The binder covers a mostly helical surface of Killer protein, from Gammaproteobacteria, where a hydrophobic patch lies between charged side chains and an adjoining loop. The binder is a nanobody of 125 residues. All structures and binding outcomes here are computed rather than measured.

Target sequence: MIKSWKHKGLQKLFEKGDISGVQAQDAERIRLRLLVIDEALSTDEFRNYPGFRFHPLKGDRKNLFSITVRANWRITFEFTDGDAYILNLEDYH

Starting design: QVQLQESGGGLVQAGGSLRLSCTTSGFTVRPFVISWFRQAPGEEREFVGAINLFSDSTDYADSVKGRFTISRDNAKNTFYLQMNSLKTEDTAVYYCAADVDGTGDYTRPEAYNYWGQGTQVTVSS

Numbering is sequential along each chain, with no antibody scheme. The binder's F32 and F54 cover the target's L32, L35, V36, Y49 and F52 between them, and the binder's R30 forms a salt bridge with target E39. Each round alters the working design, the best so far, in its binding loops, CDR1 to CDR3.

Problem: The G102D variant, altered in CDR3, and the starting design are predicted to bind about equally. True or false?

Solution: False; its predicted binding is far worse. Glycine makes a backbone hydrogen bond to target R33, whereas the aspartate variant cannot be placed reliably. Despite the attractive positive charge nearby, there may be no room for a side chain.

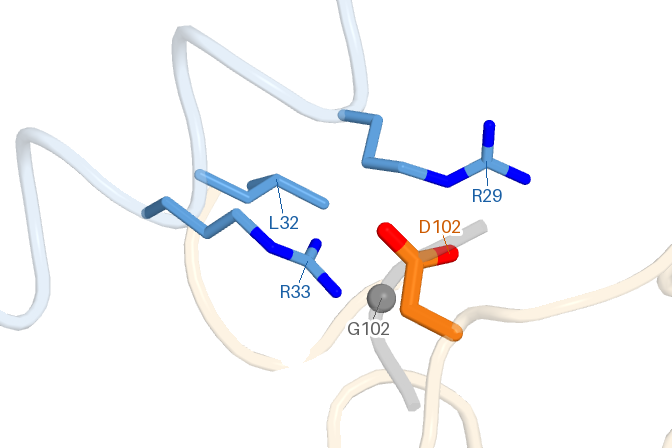
G102D is shown with the old residue in gray, the new in orange, and target R29, L32 and R33 in blue. In every panel, a dashed line is a polar contact in that particular model; the text follows the consensus of the predictions, so the two can differ.

Problem: Would V29T, in CDR1, strengthen the binder's modelled grip?

Solution: No, it weakens the predicted grip. Valine rests against target N48 and Y49. Threonine keeps only N48, and binder R30 loses its backbone hydrogen bond to Y49. Trading a methyl for a hydroxyl probably suits this aromatic neighbor poorly.

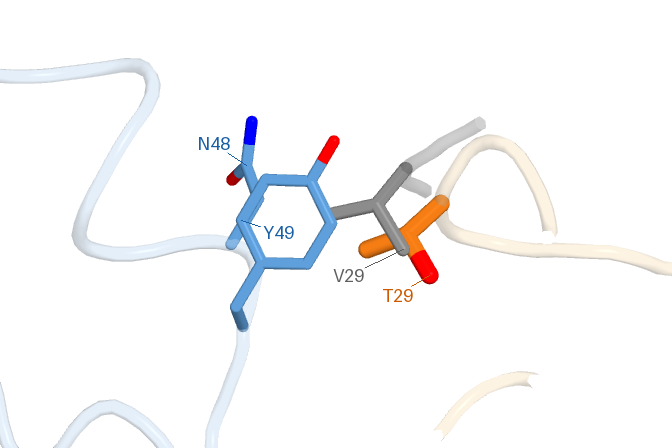
V29T is shown beside target N48 and Y49.

Problem: If the binder carried D101A in CDR3, would its predicted binding get stronger?

Solution: Yes, it is predicted to strengthen, and D101A enters the working design. Aspartate has a backbone hydrogen bond to target R33, while alanine only grazes target R33 and P50. The contacts do not explain the gain, though removing a charge may lower the cost of shedding water.

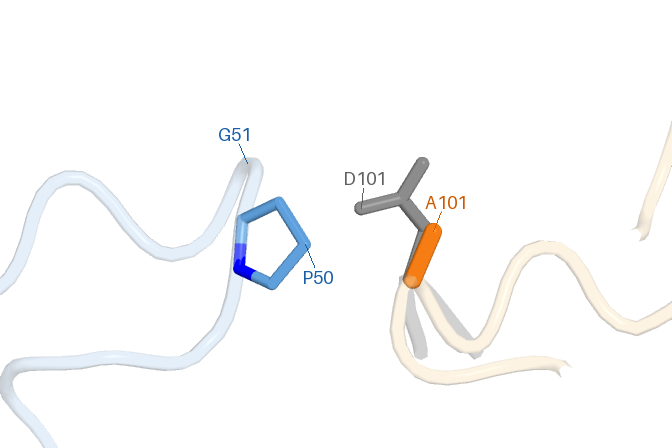
D101A appears with target P50 and G51.

Problem: True or false: T103W, in CDR3, makes the nanobody a weaker predicted binder.

Solution: True, it is expected to bind more weakly. Threonine just brushes target R29, and tryptophan lies against it. Aromatic rings often pair well with arginine, so the fuller contact leaves the loss unexplained.

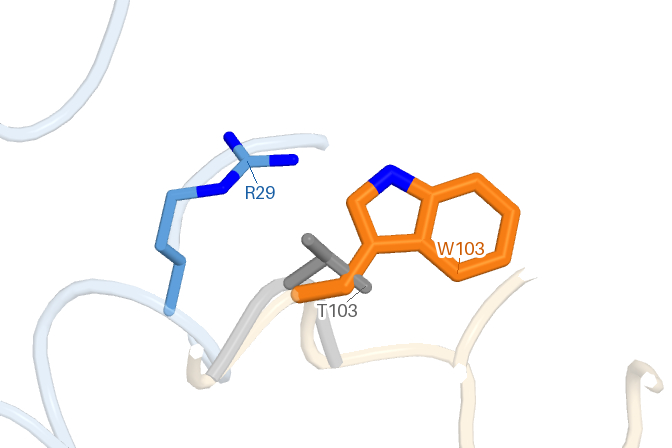
T103W is drawn next to target R29.

Problem: What is the verdict on G104N, in CDR3: tighter, looser, or the same predicted binding?

Solution: Looser, as modelled. Glycine lightly touches target E28. Asparagine hydrogen-bonds to the backbone of target Q25, but binder G102 loses its backbone bond to target R33. The new bond may come at the price of shifting the loop.

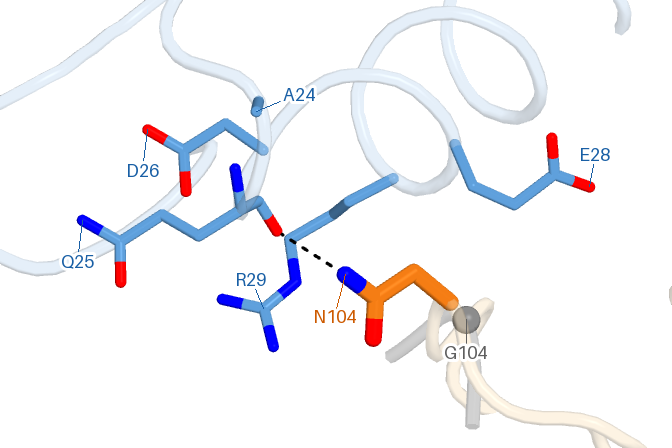
G104N is shown with target Q25, E28 and R29.

Problem: Does F32Y, in CDR1, improve predicted binding?

Solution: No, it makes computed binding far worse. Phenylalanine nestles among target L32, V36, Y49 and F52, and the tyrosine variant has no trustworthy placement. The added hydroxyl probably crowds this hydrophobic site or is buried without a partner.

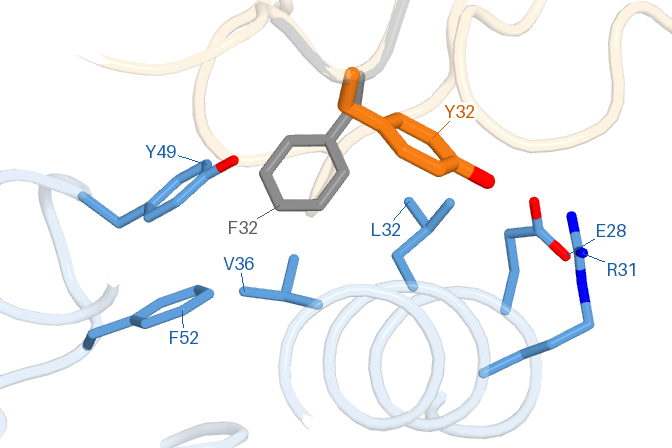
F32Y, laid onto the earlier design's pose, appears among target L32, V36, Y49 and F52.

Problem: The G102L variant and the working design are expected to bind about equally. True or false?

Solution: False; the variant is predicted to bind far worse. Leucine keeps glycine's backbone hydrogen bond to target R33, adds another to target R29, and presses against target R29 and L32. These contacts look helpful, so the cost may lie in crowding or in a backbone shape that favors glycine.

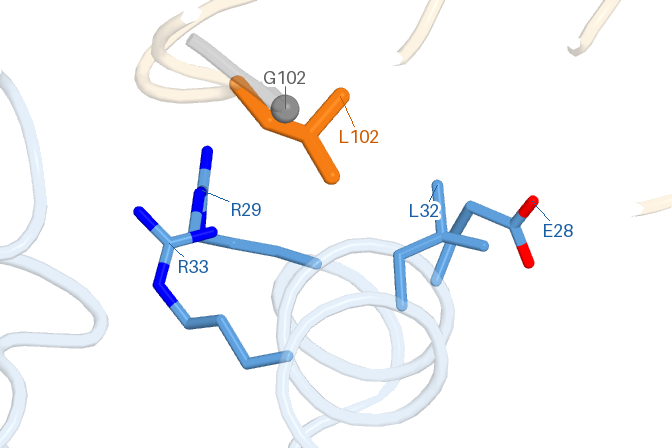
G102L is drawn with target E28, R29, L32 and R33.

Problem: Would S55A in CDR2, with D99E and V100M in CDR3, strengthen the modelled grip?

Solution: Yes, predicted binding strengthens, and all three join the working design. Position 55 goes from no stable contact to skimming target R31, while position 99 has no lasting contact either way. Methionine, like valine, sits against target P50, and binder T103 now settles onto target R29. This round alone cannot assign credit to any one substitution.

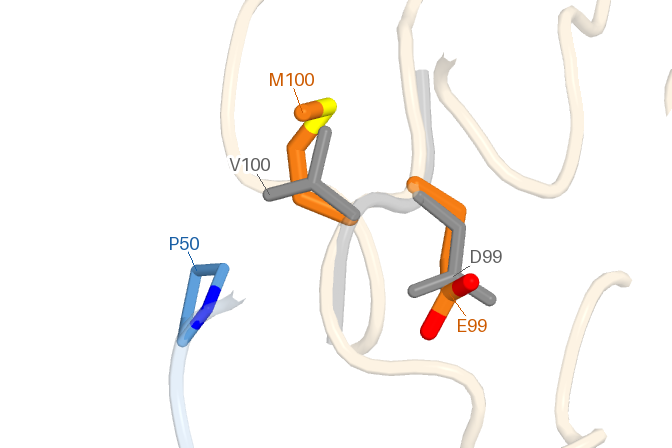
V100M and D99E are shown with target P50.

Problem: If the binder carried the reversal M100V, would its predicted binding get stronger?

Solution: No, it is predicted to stay about the same, and M100 remains. Either hydrophobic side chain leans on target P50. This suggests that the previous gain owes more to S55A, D99E or both.

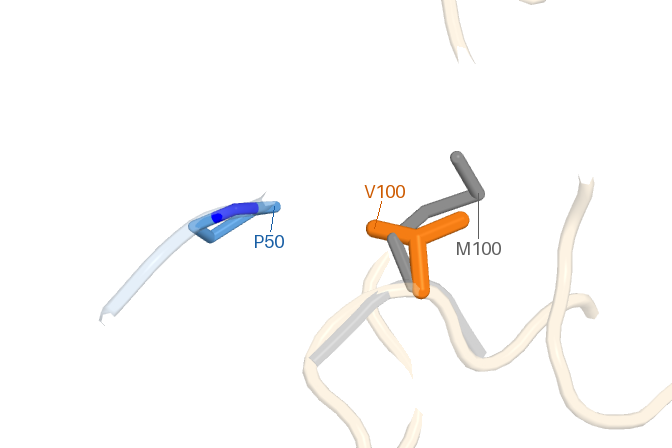
M100V appears beside target P50.

Problem: True or false: F32M weakens predicted binding.

Solution: True, and the computed loss is large. Methionine still reaches target Y49 and F52 but gives up phenylalanine's contacts with target L32 and V36. A flexible hydrophobic chain apparently cannot fill the site as the flat ring does.

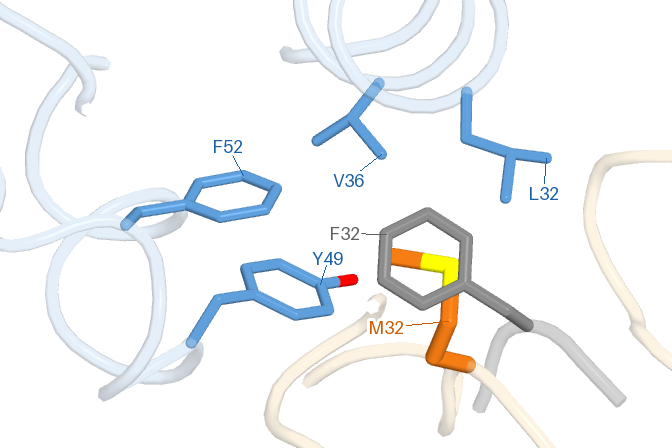
F32M is shown among target L32, V36, Y49 and F52.

Problem: What is the verdict on T28V, in CDR1: tighter, looser, or the same?

Solution: Predicted binding is about the same, so T28 stays. Threonine's faint touch on target N48 becomes a fuller contact with the similarly shaped valine. Extra nonpolar surface seems to earn little against this polar residue.

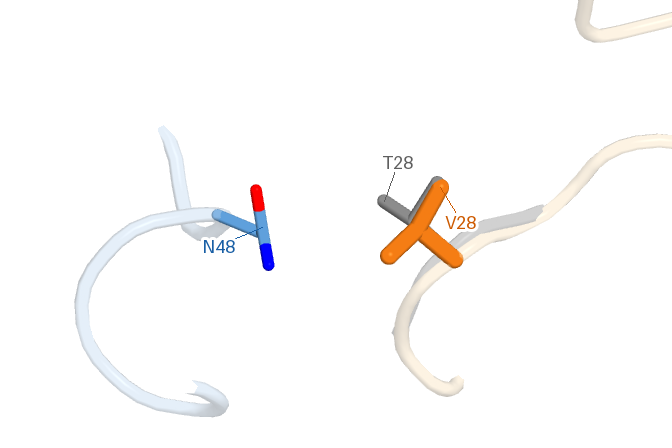
T28V is drawn next to target N48.

Problem: Does T103N improve predicted binding?

Solution: No, it makes modelled binding worse. Threonine lies against target R29, whereas asparagine only skims target R29 and R33. Since tryptophan also loses despite making contact, threonine's small, branched shape may matter more than contact alone.

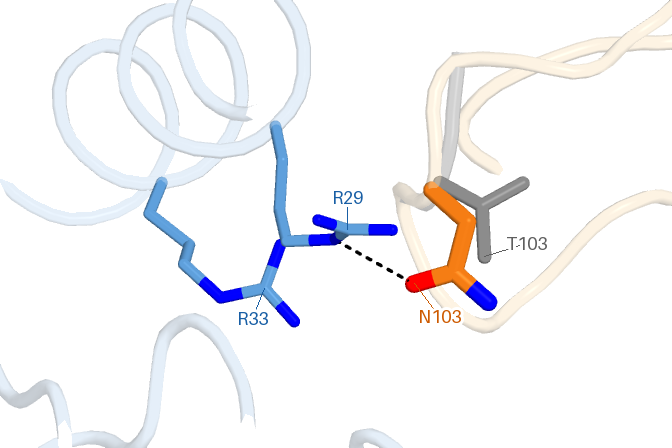
T103N appears with target R29 and R33.

Problem: The G102Q variant and the working design are predicted to bind about equally. True or false?

Solution: False; expected binding is far worse. Glycine's backbone bond to target R33 gives way to an uncertain arrangement. Acidic, hydrophobic and neutral polar replacements all fare badly, which suggests that the trouble is having a side chain at all.

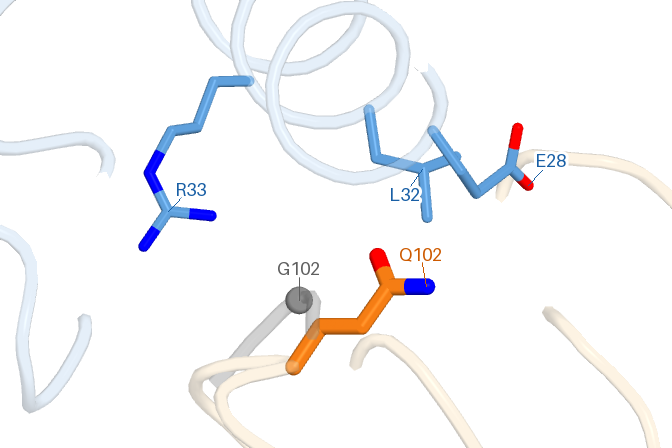
G102Q is shown with target E28, L32 and R33.

Problem: Would the reversals A55S, M100V and A101D together strengthen the modelled grip?

Solution: No, they greatly weaken the predicted grip. Serine grazes target R31 as alanine does, and position 100 trades its hold on target P50 for a light touch on target Y49. Binder A101 by now has a backbone hydrogen bond to target R33, which aspartate keeps. The earlier single substitutions point toward A101D as a contributor, but its share is not isolated here.

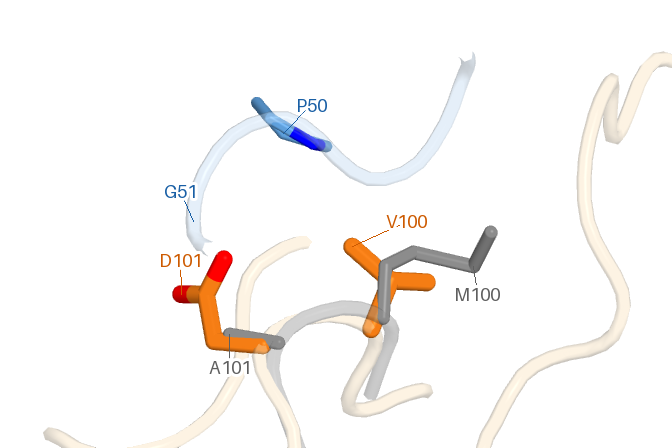
A101D and M100V are drawn with target P50 and G51.

Problem: If the binder carried G102M, T103N and G104L, would its predicted binding get stronger?

Solution: No, it is predicted to weaken sharply instead. In the working design this stretch bonds to target R33, rests on R29 and brushes E28 and L32. The variant cannot be positioned with confidence. Losing G102 could be enough, although each of these positions has proved sensitive alone.

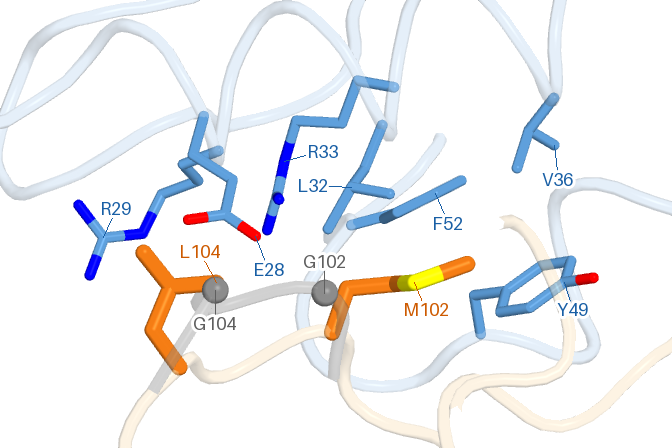
G102M and G104L appear with target residues including E28, R29, L32 and R33.

Problem: True or false: V29N, N52M and G102D, one in each CDR, together weaken predicted binding.

Solution: True, computed binding becomes far weaker. Beforehand, binder V29 meets target N48 and Y49, binder N52 skims target E28 and L32, and binder G102 bonds to target R33. Afterward, no dependable complex emerges. G102D is very damaging alone, so little can be inferred about the other two.

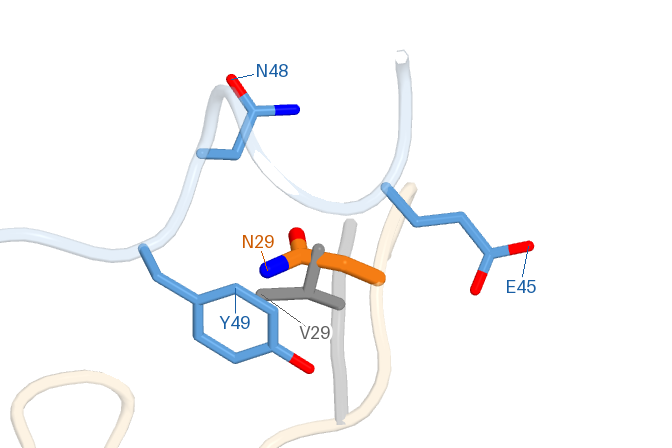
V29N is shown beside target E45, N48 and Y49.

Problem: Does N52K, in CDR2, improve predicted binding?

Solution: Yes, modelled binding improves, and N52K is kept. Asparagine lightly touches target E28 and L32, while lysine holds no steady contact. Elsewhere, binder T28 gains a hydrogen bond to target N48. A small shift of the binder might be responsible, but lysine's own contacts offer no explanation.

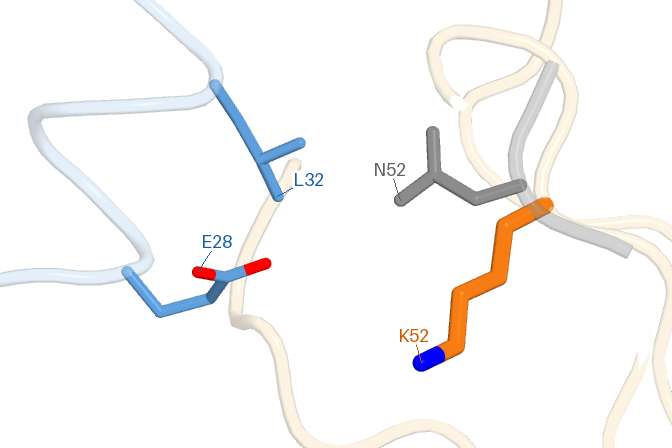
N52K is drawn with target E28 and L32.

The best design overall carries N52K, S55A, D99E, V100M and D101A. It is predicted to bind far better than the start, with a confidently modelled interface.

Final design: QVQLQESGGGLVQAGGSLRLSCTTSGFTVRPFVISWFRQAPGEEREFVGAIKLFADSTDYADSVKGRFTISRDNAKNTFYLQMNSLKTEDTAVYYCAAEMAGTGDYTRPEAYNYWGQGTQVTVSS

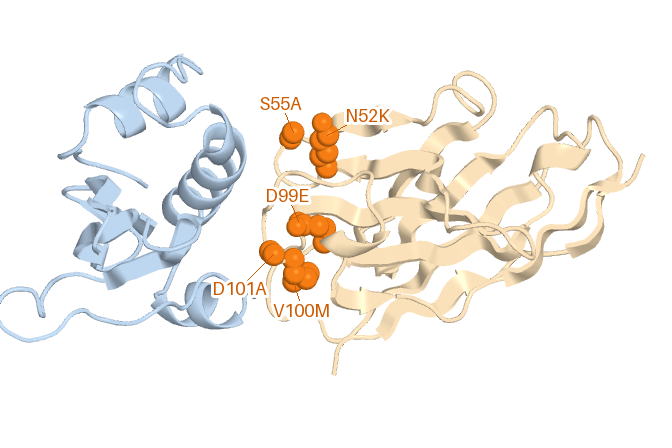
The final complex shows the target in pale blue, the binder in pale orange, and side chains that differ from the start as orange spheres.

The predictions favor a binder with phenylalanine at 32 on the target's hydrophobic patch and valine at 29 against target Y49. Binder F54 and the salt bridge from binder R30 to target E39 also support the interface, though neither is varied. In CDR3, the favored residues are methionine or valine at 100 on target P50, alanine at 101 and glycine at 102 making backbone bonds to target R33, threonine at 103 on target R29, and glycine at 104. At the binder's margins, lysine is preferred to asparagine at 52, and 28 accepts threonine or valine.

The predictions argue against a side chain at binder position 102, tyrosine or methionine at 32, a polar residue at 29, aspartate at 101, and larger residues at 103 or 104, even when they add contacts.